Mutating a minibinder against archaeal transcription factor E

The target was the HTH TFE/IIEalpha-type domain of transcription factor E from the archaeon Cenarchaeum symbiosum.

Target sequence: YEDPFIRIAVMIGGDEYLKVARSLLKAEDATDEEIASSTGLRINMVRKVLYDLFGKSLISGVRVKDERKGWFVYRWRSRREEVE

The starting binder, a helical protein of 75 residues: MSRREALRRIQRALDRLLAVLSRPNAVSPREHQRRINRYVRIMRAILRRFPRVFRFWIQLFIVLLQIIRRQDANQ

Folding the sequences together gives this model.
Amino acid sequence: YEDPFIRIAVMIGGDEYLKVARSLLKAEDATDEEIASSTGLRINMVRKVLYDLFGKSLISGVRVKDERKGWFVYRWRSRREEVE
Amino acid sequence: MSRREALRRIQRALDRLLAVLSRPNAVSPREHQRRINRYVRIMRAILRRFPRVFRFWIQLFIVLLQIIRRQDANQ
Repeated sequence: YEDPFIRIAVMIGGDEYLKVARSLLKAEDATDEEIASSTGLRINMVRKVLYDLFGKSLISGVRVKDERKGWFVYRWRSRREEVE
Repeated sequence: MSRREALRRIQRALDRLLAVLSRPNAVSPREHQRRINRYVRIMRAILRRFPRVFRFWIQLFIVLLQIIRRQDANQ
């Protein structure tokens, strides 16, 4: 039985949304590159899904400094953990 | 009604609503809309009782209403 977050994601945009949503539930947070690697989806498709879910307020993102590169990257997470 | 019982009821209502939305041609358009309205009403009633507890469910519900409106526009 699927988590409600995943079920709604599927209703929005099908398999690509399913894969991204599952990846986000498995990790506490993830970058777009990490999600692309884990799902096998192209990075531009992953970004499209993430921005759509973000615009719908179903996920959140924080800017964190990548210690190795010194650059800021967005780490995305499902807002499901805010139920409590 | 307890928080745990409310969660079970909202999950069941969501399941039934998504099943209705997945099969738009399974019943007449009038019956389709009646079933949608029924489960939307149930979900709204539960979420209104515990708005802080179910903040994420409220966002899911808002998105679900947008999906329903798009399907109505295509009728």

The site on the target combined a hydrophobic patch (P4, F5, I8, M11, I12 and L58) with polar and charged neighbors, including R7, K56, S57, R79 and R80. The binder met it with helices 1 and 3. All structures and binding effects were computed with a model, and none was measured. Each variant was made from, and compared with, the best design so far, called the parent sequence.

1. L to A at position 21, in helix 1, shortened a side chain that rested on target M11. Against the parent sequence, this variant won by a wide margin on predicted affinity and became the new parent. Alanine still touched M11, while binder Q59 gained a hydrogen bond to the backbone of target K56. The smaller residue probably let the helices settle more favorably.

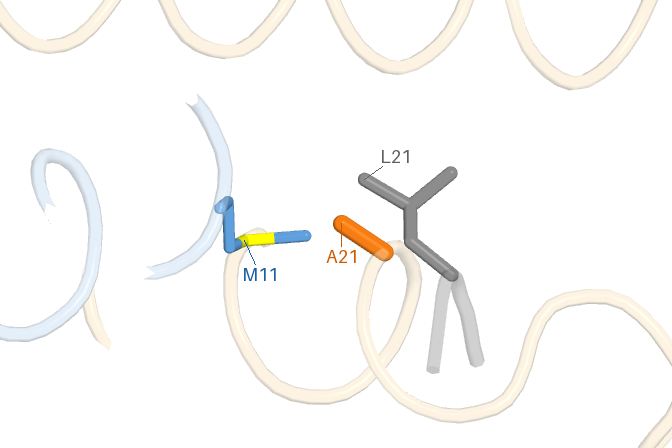
L to A at position 21 beside target M11, with the old side chain gray, the new one orange and the target blue. The close-ups each come from a single predicted structure, whose polar contacts are dashed; the text follows the consensus of the predictions, so the two can differ.

2. F to Y at position 56 came with L to I at positions 60 and 64, all in helix 3. On the target, the phenylalanine had touched F5, R79 and R80, the first leucine F5, I8 and L58, and the second I8. Predicted binding strength shrank. The tyrosine hydrogen-bonded to target D3 but left F5, binder I60 reached only target P4, and binder I64 merely grazed target I8. Thinner hydrophobic packing was the likely cost.

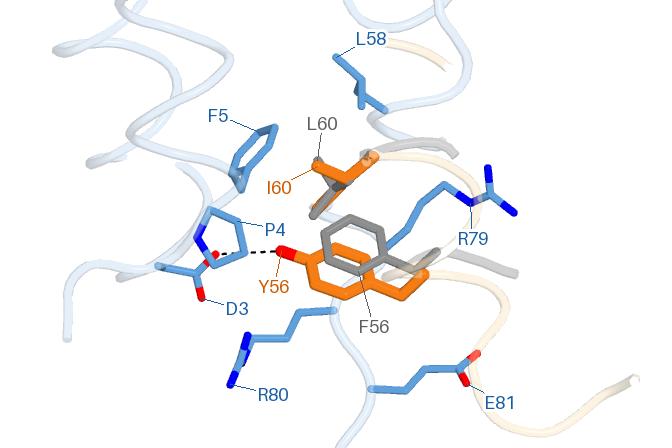
F to Y at position 56 and L to I at position 60, with target D3, P4, F5, L58, R79 and R80.

3. F to H at position 56 replaced the ring lying against target F5, R79 and R80. The verdict was essentially unchanged predicted binding, so the parent stayed. Histidine kept both arginine contacts and lost F5, suggesting that this contact was dispensable.

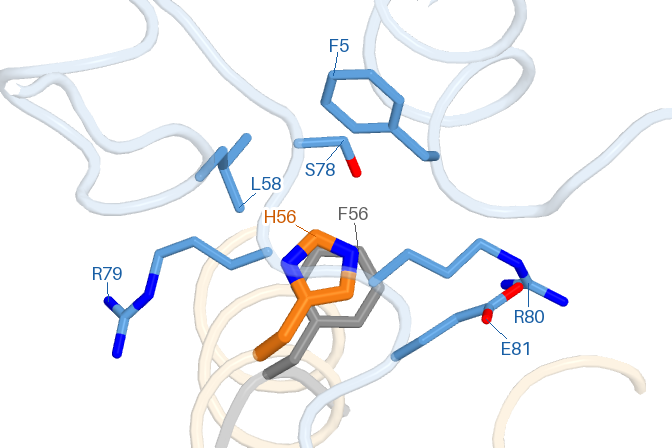
F to H at position 56, with target F5, L58, R79 and R80.

4. L to W at position 18 enlarged a helix 1 residue touching target P4 and R7. The variant roughly tied with the parent on predicted affinity. Tryptophan covered target R7, I8 and M11, but binder L60 lost target F5 and L58, so gains and losses may have cancelled.

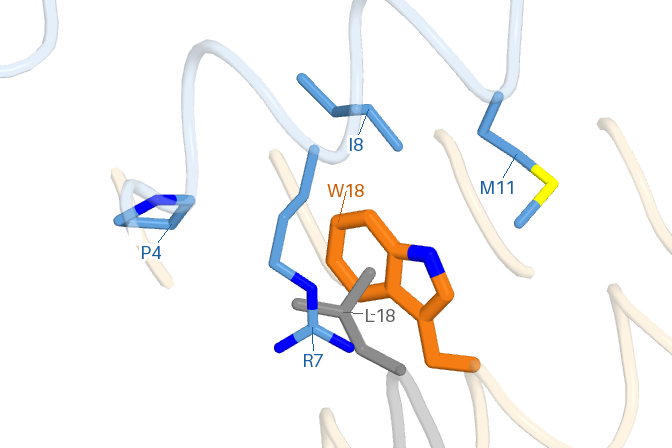
L to W at position 18, with target P4, R7, I8 and M11.

5. L to I at position 18 was paired with S to E at position 22. The leucine had touched target P4 and R7, and the serine had brushed M11. Predicted binding strength grew, and both mutations were carried forward. Isoleucine added target I8, while glutamate leaned on M11 and formed a salt bridge with R7. Fuller packing, charge pairing or both could explain the gain.

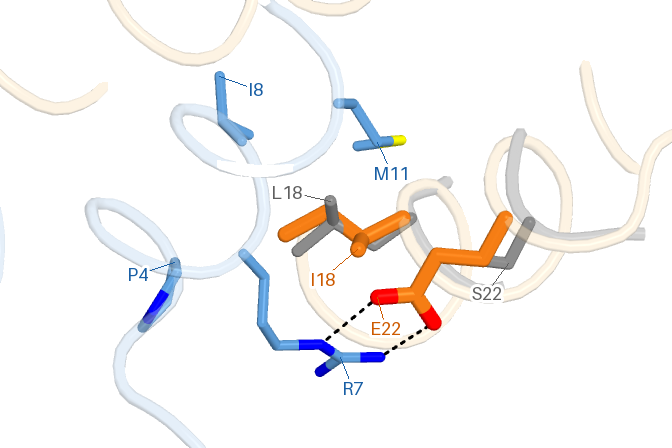
L to I at position 18 and S to E at position 22, with target P4, R7, I8 and M11.

6. I to E at position 18, W to A at position 57 and L to K at position 60 changed three residues around target P4, which together also touched F5, R7, I8, L58 and R80. The verdict was sharply reduced predicted binding. The binder could not be placed reliably, plausibly because charges and a small alanine made poor cover for a hydrophobic patch.

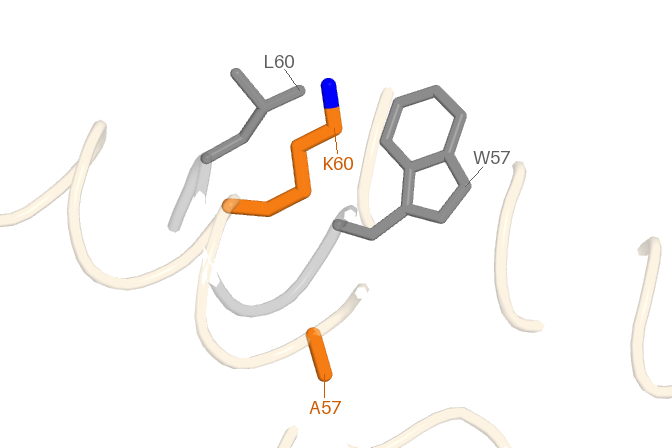
L to K at position 60 and W to A at position 57, with the old binder overlaid on the new pose and no target residue near enough to draw.

7. W to E at position 57, in helix 3, replaced the ring contacting target P4 and R80. The variant lost heavily to the parent on predicted affinity. Its placement was too uncertain to read contacts from, but this single mutation suggested that the position needed a broad nonpolar surface, tolerated negative charge poorly, or both.

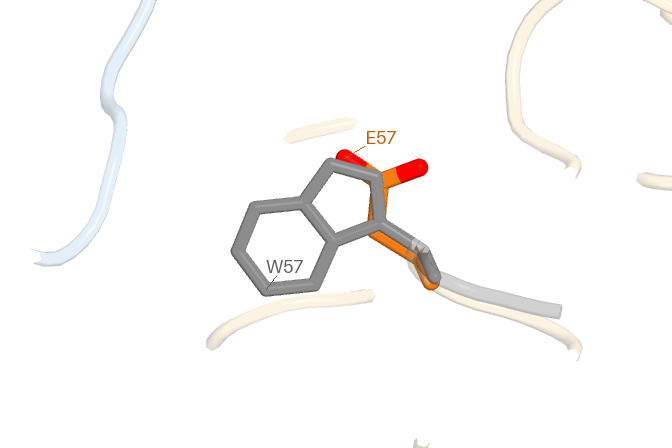
W to E at position 57, with the old binder overlaid on the new pose and no target residue near enough to draw.

8. I to E at position 18 accompanied L to M at position 60. The isoleucine had touched target P4, R7 and I8, and the leucine P4, F5, I8 and L58. Predicted binding strength shrank greatly. Methionine kept the leucine's partners. Glutamate left target P4 and I8 and paired with R7, while binder E22 lost its own bridge to that arginine. Giving up packing merely to exchange salt bridges was a likely cause, though methionine could have contributed.

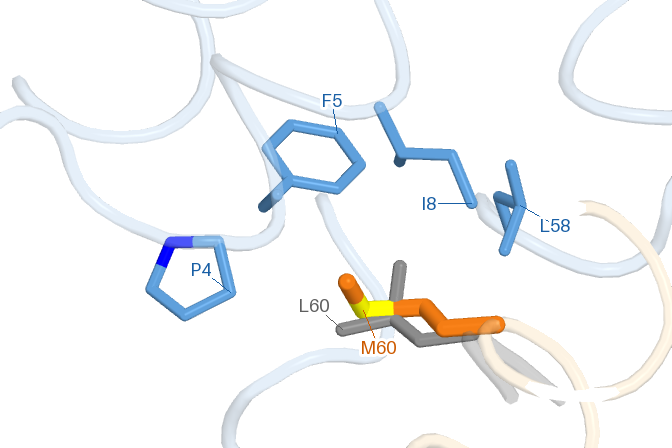
L to M at position 60, with target P4, F5, I8 and L58.

9. L to W at position 7 and R to Y at position 55 altered a helix 1 contact with target V83 and a helix 3 backbone hydrogen bond to target E81, respectively. The verdict was little change in predicted binding. Tryptophan found no stable partner, while tyrosine lay against target S57 and R79. The old contacts seemed replaceable.

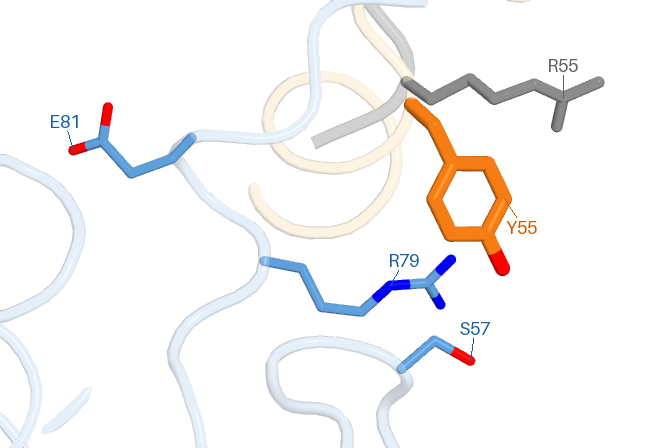
R to Y at position 55, with target S57, R79 and E81.

10. I to Y at position 18 and L to F at position 64 replaced two residues touching target I8, the first also touching P4 and R7. The variant fell far behind the parent on predicted affinity. Phenylalanine kept target I8, but tyrosine held only R7 and M11, and binder E22 lost its salt bridge. Size at position 18 seemed an incomplete explanation, since tryptophan had been tolerated in an earlier parent.

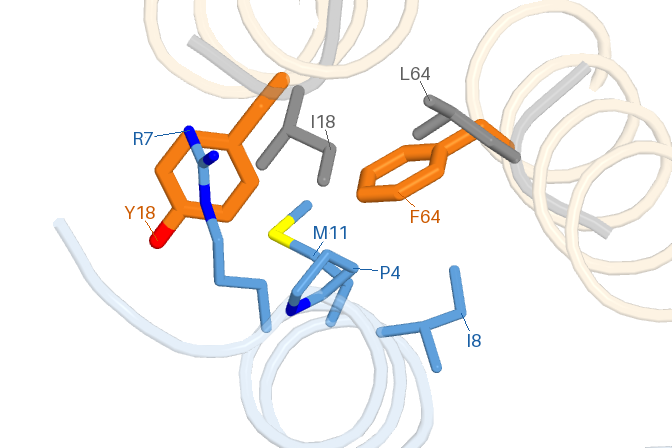
I to Y at position 18 and L to F at position 64, with target P4, R7, I8 and M11.

11. L to F at position 7, E to V at position 22 and L to Q at position 60 came together. On the target, the old residues had touched V83, the R7 and M11 pair, and the hydrophobic patch, respectively. Predicted binding strength dropped steeply, and no dependable pose emerged. Removing a salt bridge and bringing a polar amide to the patch could both have hurt.

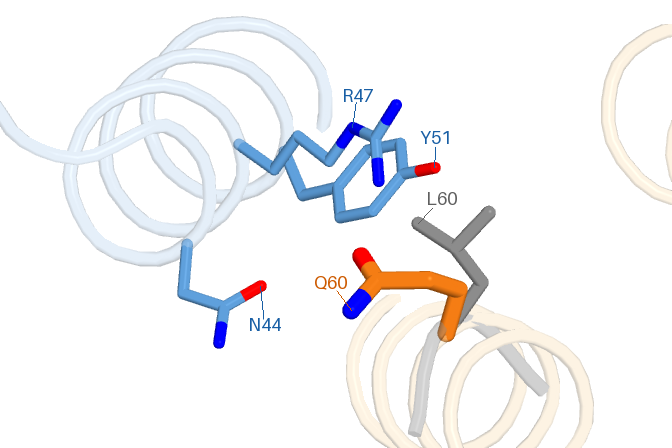
L to Q at position 60, with the old binder overlaid on the new pose, beside target N44, R47 and Y51.

12. R to W at position 3 and L to Y at position 64 replaced a helix 1 arginine grazing target V83 and a leucine resting on target I8. The verdict was reduced predicted binding. Tryptophan made no lasting contact, tyrosine kept I8, and binder V63 lost target L58. The larger ring at position 64 may have disturbed neighboring packing, though it was not tested alone.

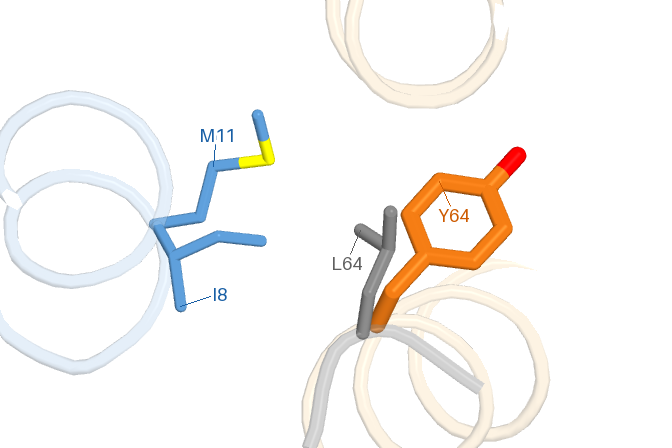
L to Y at position 64, with target I8 and M11.

13. Q to R at position 11 (helix 1) and Y to H at position 39 (helix 2) joined F to H at position 56. Only the phenylalanine had steady partners, target F5, R79 and R80. The variant about matched the parent on predicted affinity. Binder H56 again lost target F5, and binder H39 stayed off the interface. The new arginine paired with target D3 but approached R80, so repulsion may have offset attraction.

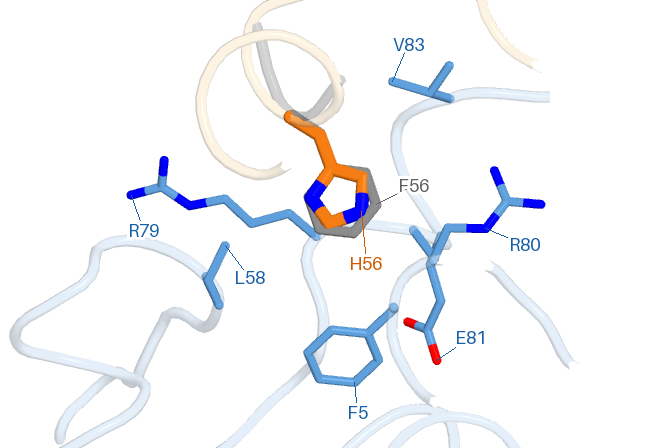
F to H at position 56, with target F5, L58, R79 and R80.

14. L to S at position 7, V to L at position 53 and R to A at position 55 changed residues touching or skimming target E81 and V83. Predicted binding strength persisted. Serine still touched V83, while the other two made only glancing contacts, suggesting that this edge asked little of those side chains.

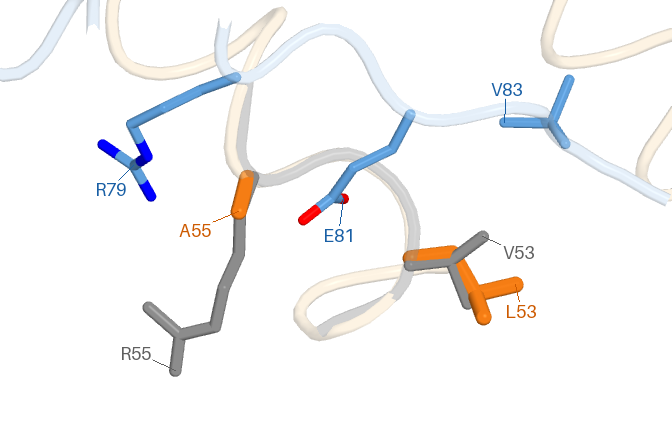
V to L at position 53 and R to A at position 55, with target R79, E81 and V83.

15. V to M at position 53 lengthened a loop residue that skimmed target E81 and V83. The verdict was essentially unchanged predicted binding. Methionine found no consistent partner. Binder R52 and R55 formed salt bridges with target E84, but lost packing at binder L14 and L64 may have balanced them.

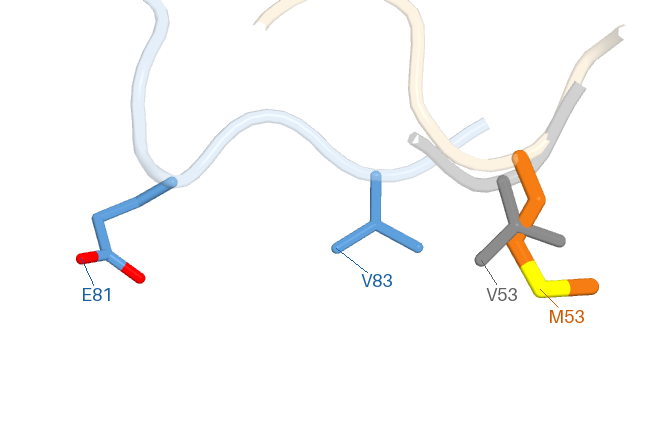
V to M at position 53, with target E81 and V83.

16. I to F at position 10, F to D at position 54 and F to H at position 56 were combined. Binder I10, in helix 1, had no steady partner, binder F54, in the loop, touched target V83, and binder F56 touched target F5, R79 and R80. The variant beat the parent on predicted affinity, and all three mutations were carried forward. The new phenylalanine stayed off the target, aspartate sat near the like-charged target E82, and histidine kept both arginines. These contacts did not explain the gain.

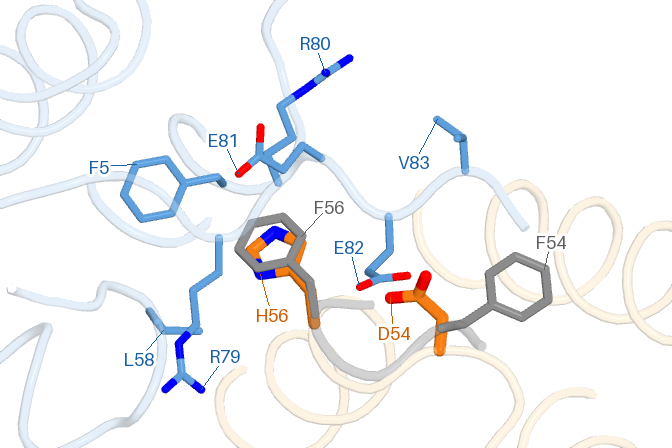
F to H at position 56 and F to D at position 54, with target F5, R79, R80, E82 and V83.

17. Q to R at position 11 added charge where glutamine had no regular target contact. Predicted binding strength held about level. Arginine hydrogen-bonded to the backbone of target E81 and touched V83, peripheral contacts that apparently added little.

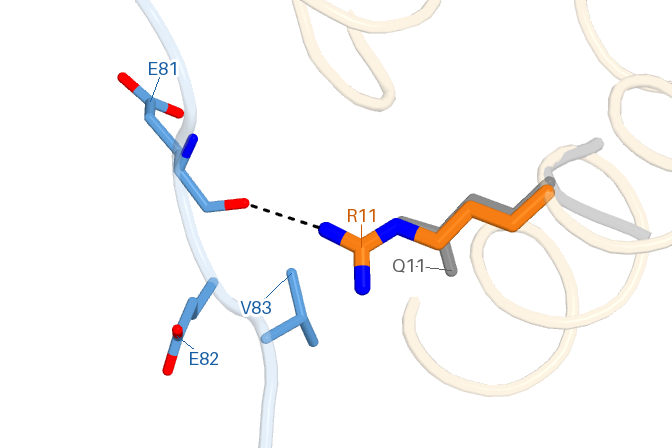
Q to R at position 11, with target E81, E82 and V83.

18. H to F at position 56 restored the original ring where histidine touched target R79 and R80. The verdict was little change in predicted binding, and histidine stayed. Phenylalanine added target F5 and L58 without evident benefit, suggesting that the gain in variant 16 came from position 10, position 54 or both.

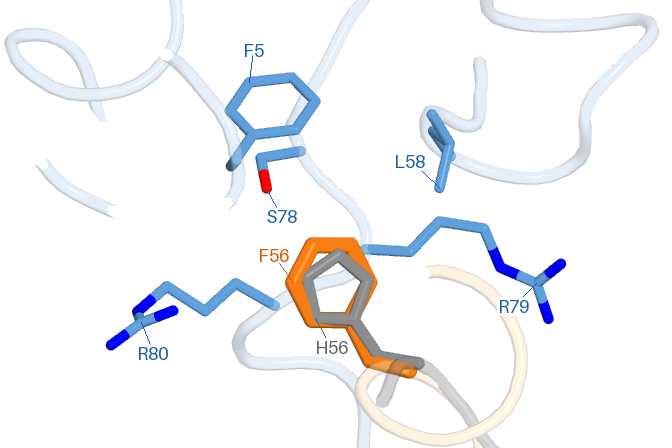
H to F at position 56, with target F5, L58, R79 and R80.

19. Q to Y at position 59 came with I to M at position 67, both in helix 3. Glutamine had hydrogen-bonded to the backbone of target K56 and touched S57 and L58, while isoleucine met M11. The variant roughly tied with the parent on predicted affinity and was not kept. Tyrosine retained only target S57, while methionine reached both M11 and I12, perhaps compensating.

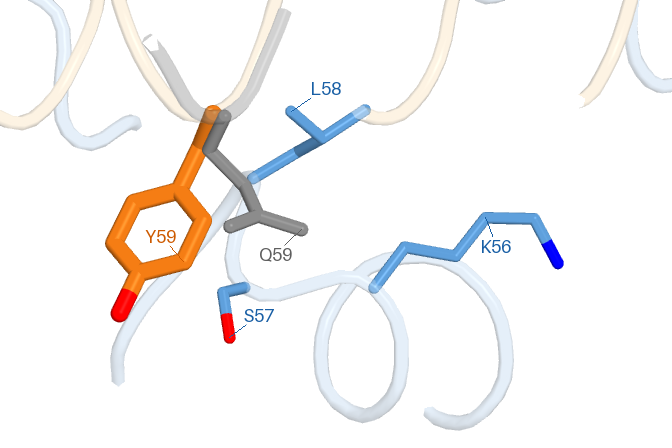
Q to Y at position 59, with target K56, S57 and L58.

The best design overall was variant 16, predicted to bind far better than the start. It carried F10, I18, A21, E22, D54 and H56 in place of the original residues.

Final sequence: MSRREALRRFQRALDRLIAVAERPNAVSPREHQRRINRYVRIMRAILRRFPRVDRHWIQLFIVLLQIIRRQDANQ

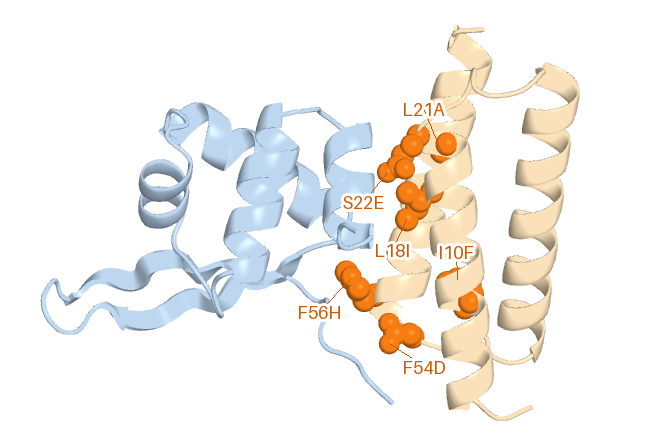
The final complex, with the target pale blue, the binder pale orange and side chains differing from the start as orange spheres.

The predictions favored a binder that covered the target's hydrophobic patch with closely fitting nonpolar side chains. In helix 1, that meant a small alanine at position 21 against target M11, plus the pairing of isoleucine at 18, over target P4 and I8, with glutamate at 22 beside target R7. In helix 3, it meant tryptophan at 57 on target P4 and leucine at 60 on target F5, I8 and L58, with nonpolar residues at 63 and 67 extending the cover. Position 56 accepted histidine or phenylalanine, and binder F10 and D54 were favored together for unclear reasons.

The predictions argued most directly against glutamate at binder position 57. They also disfavored every variant that replaced leucine at 60 or 64, or put glutamate or tyrosine at 18, although those mutations never came alone. Extra contacts with the target's C-terminal tail brought little predicted benefit, so preserving the hydrophobic packing took priority.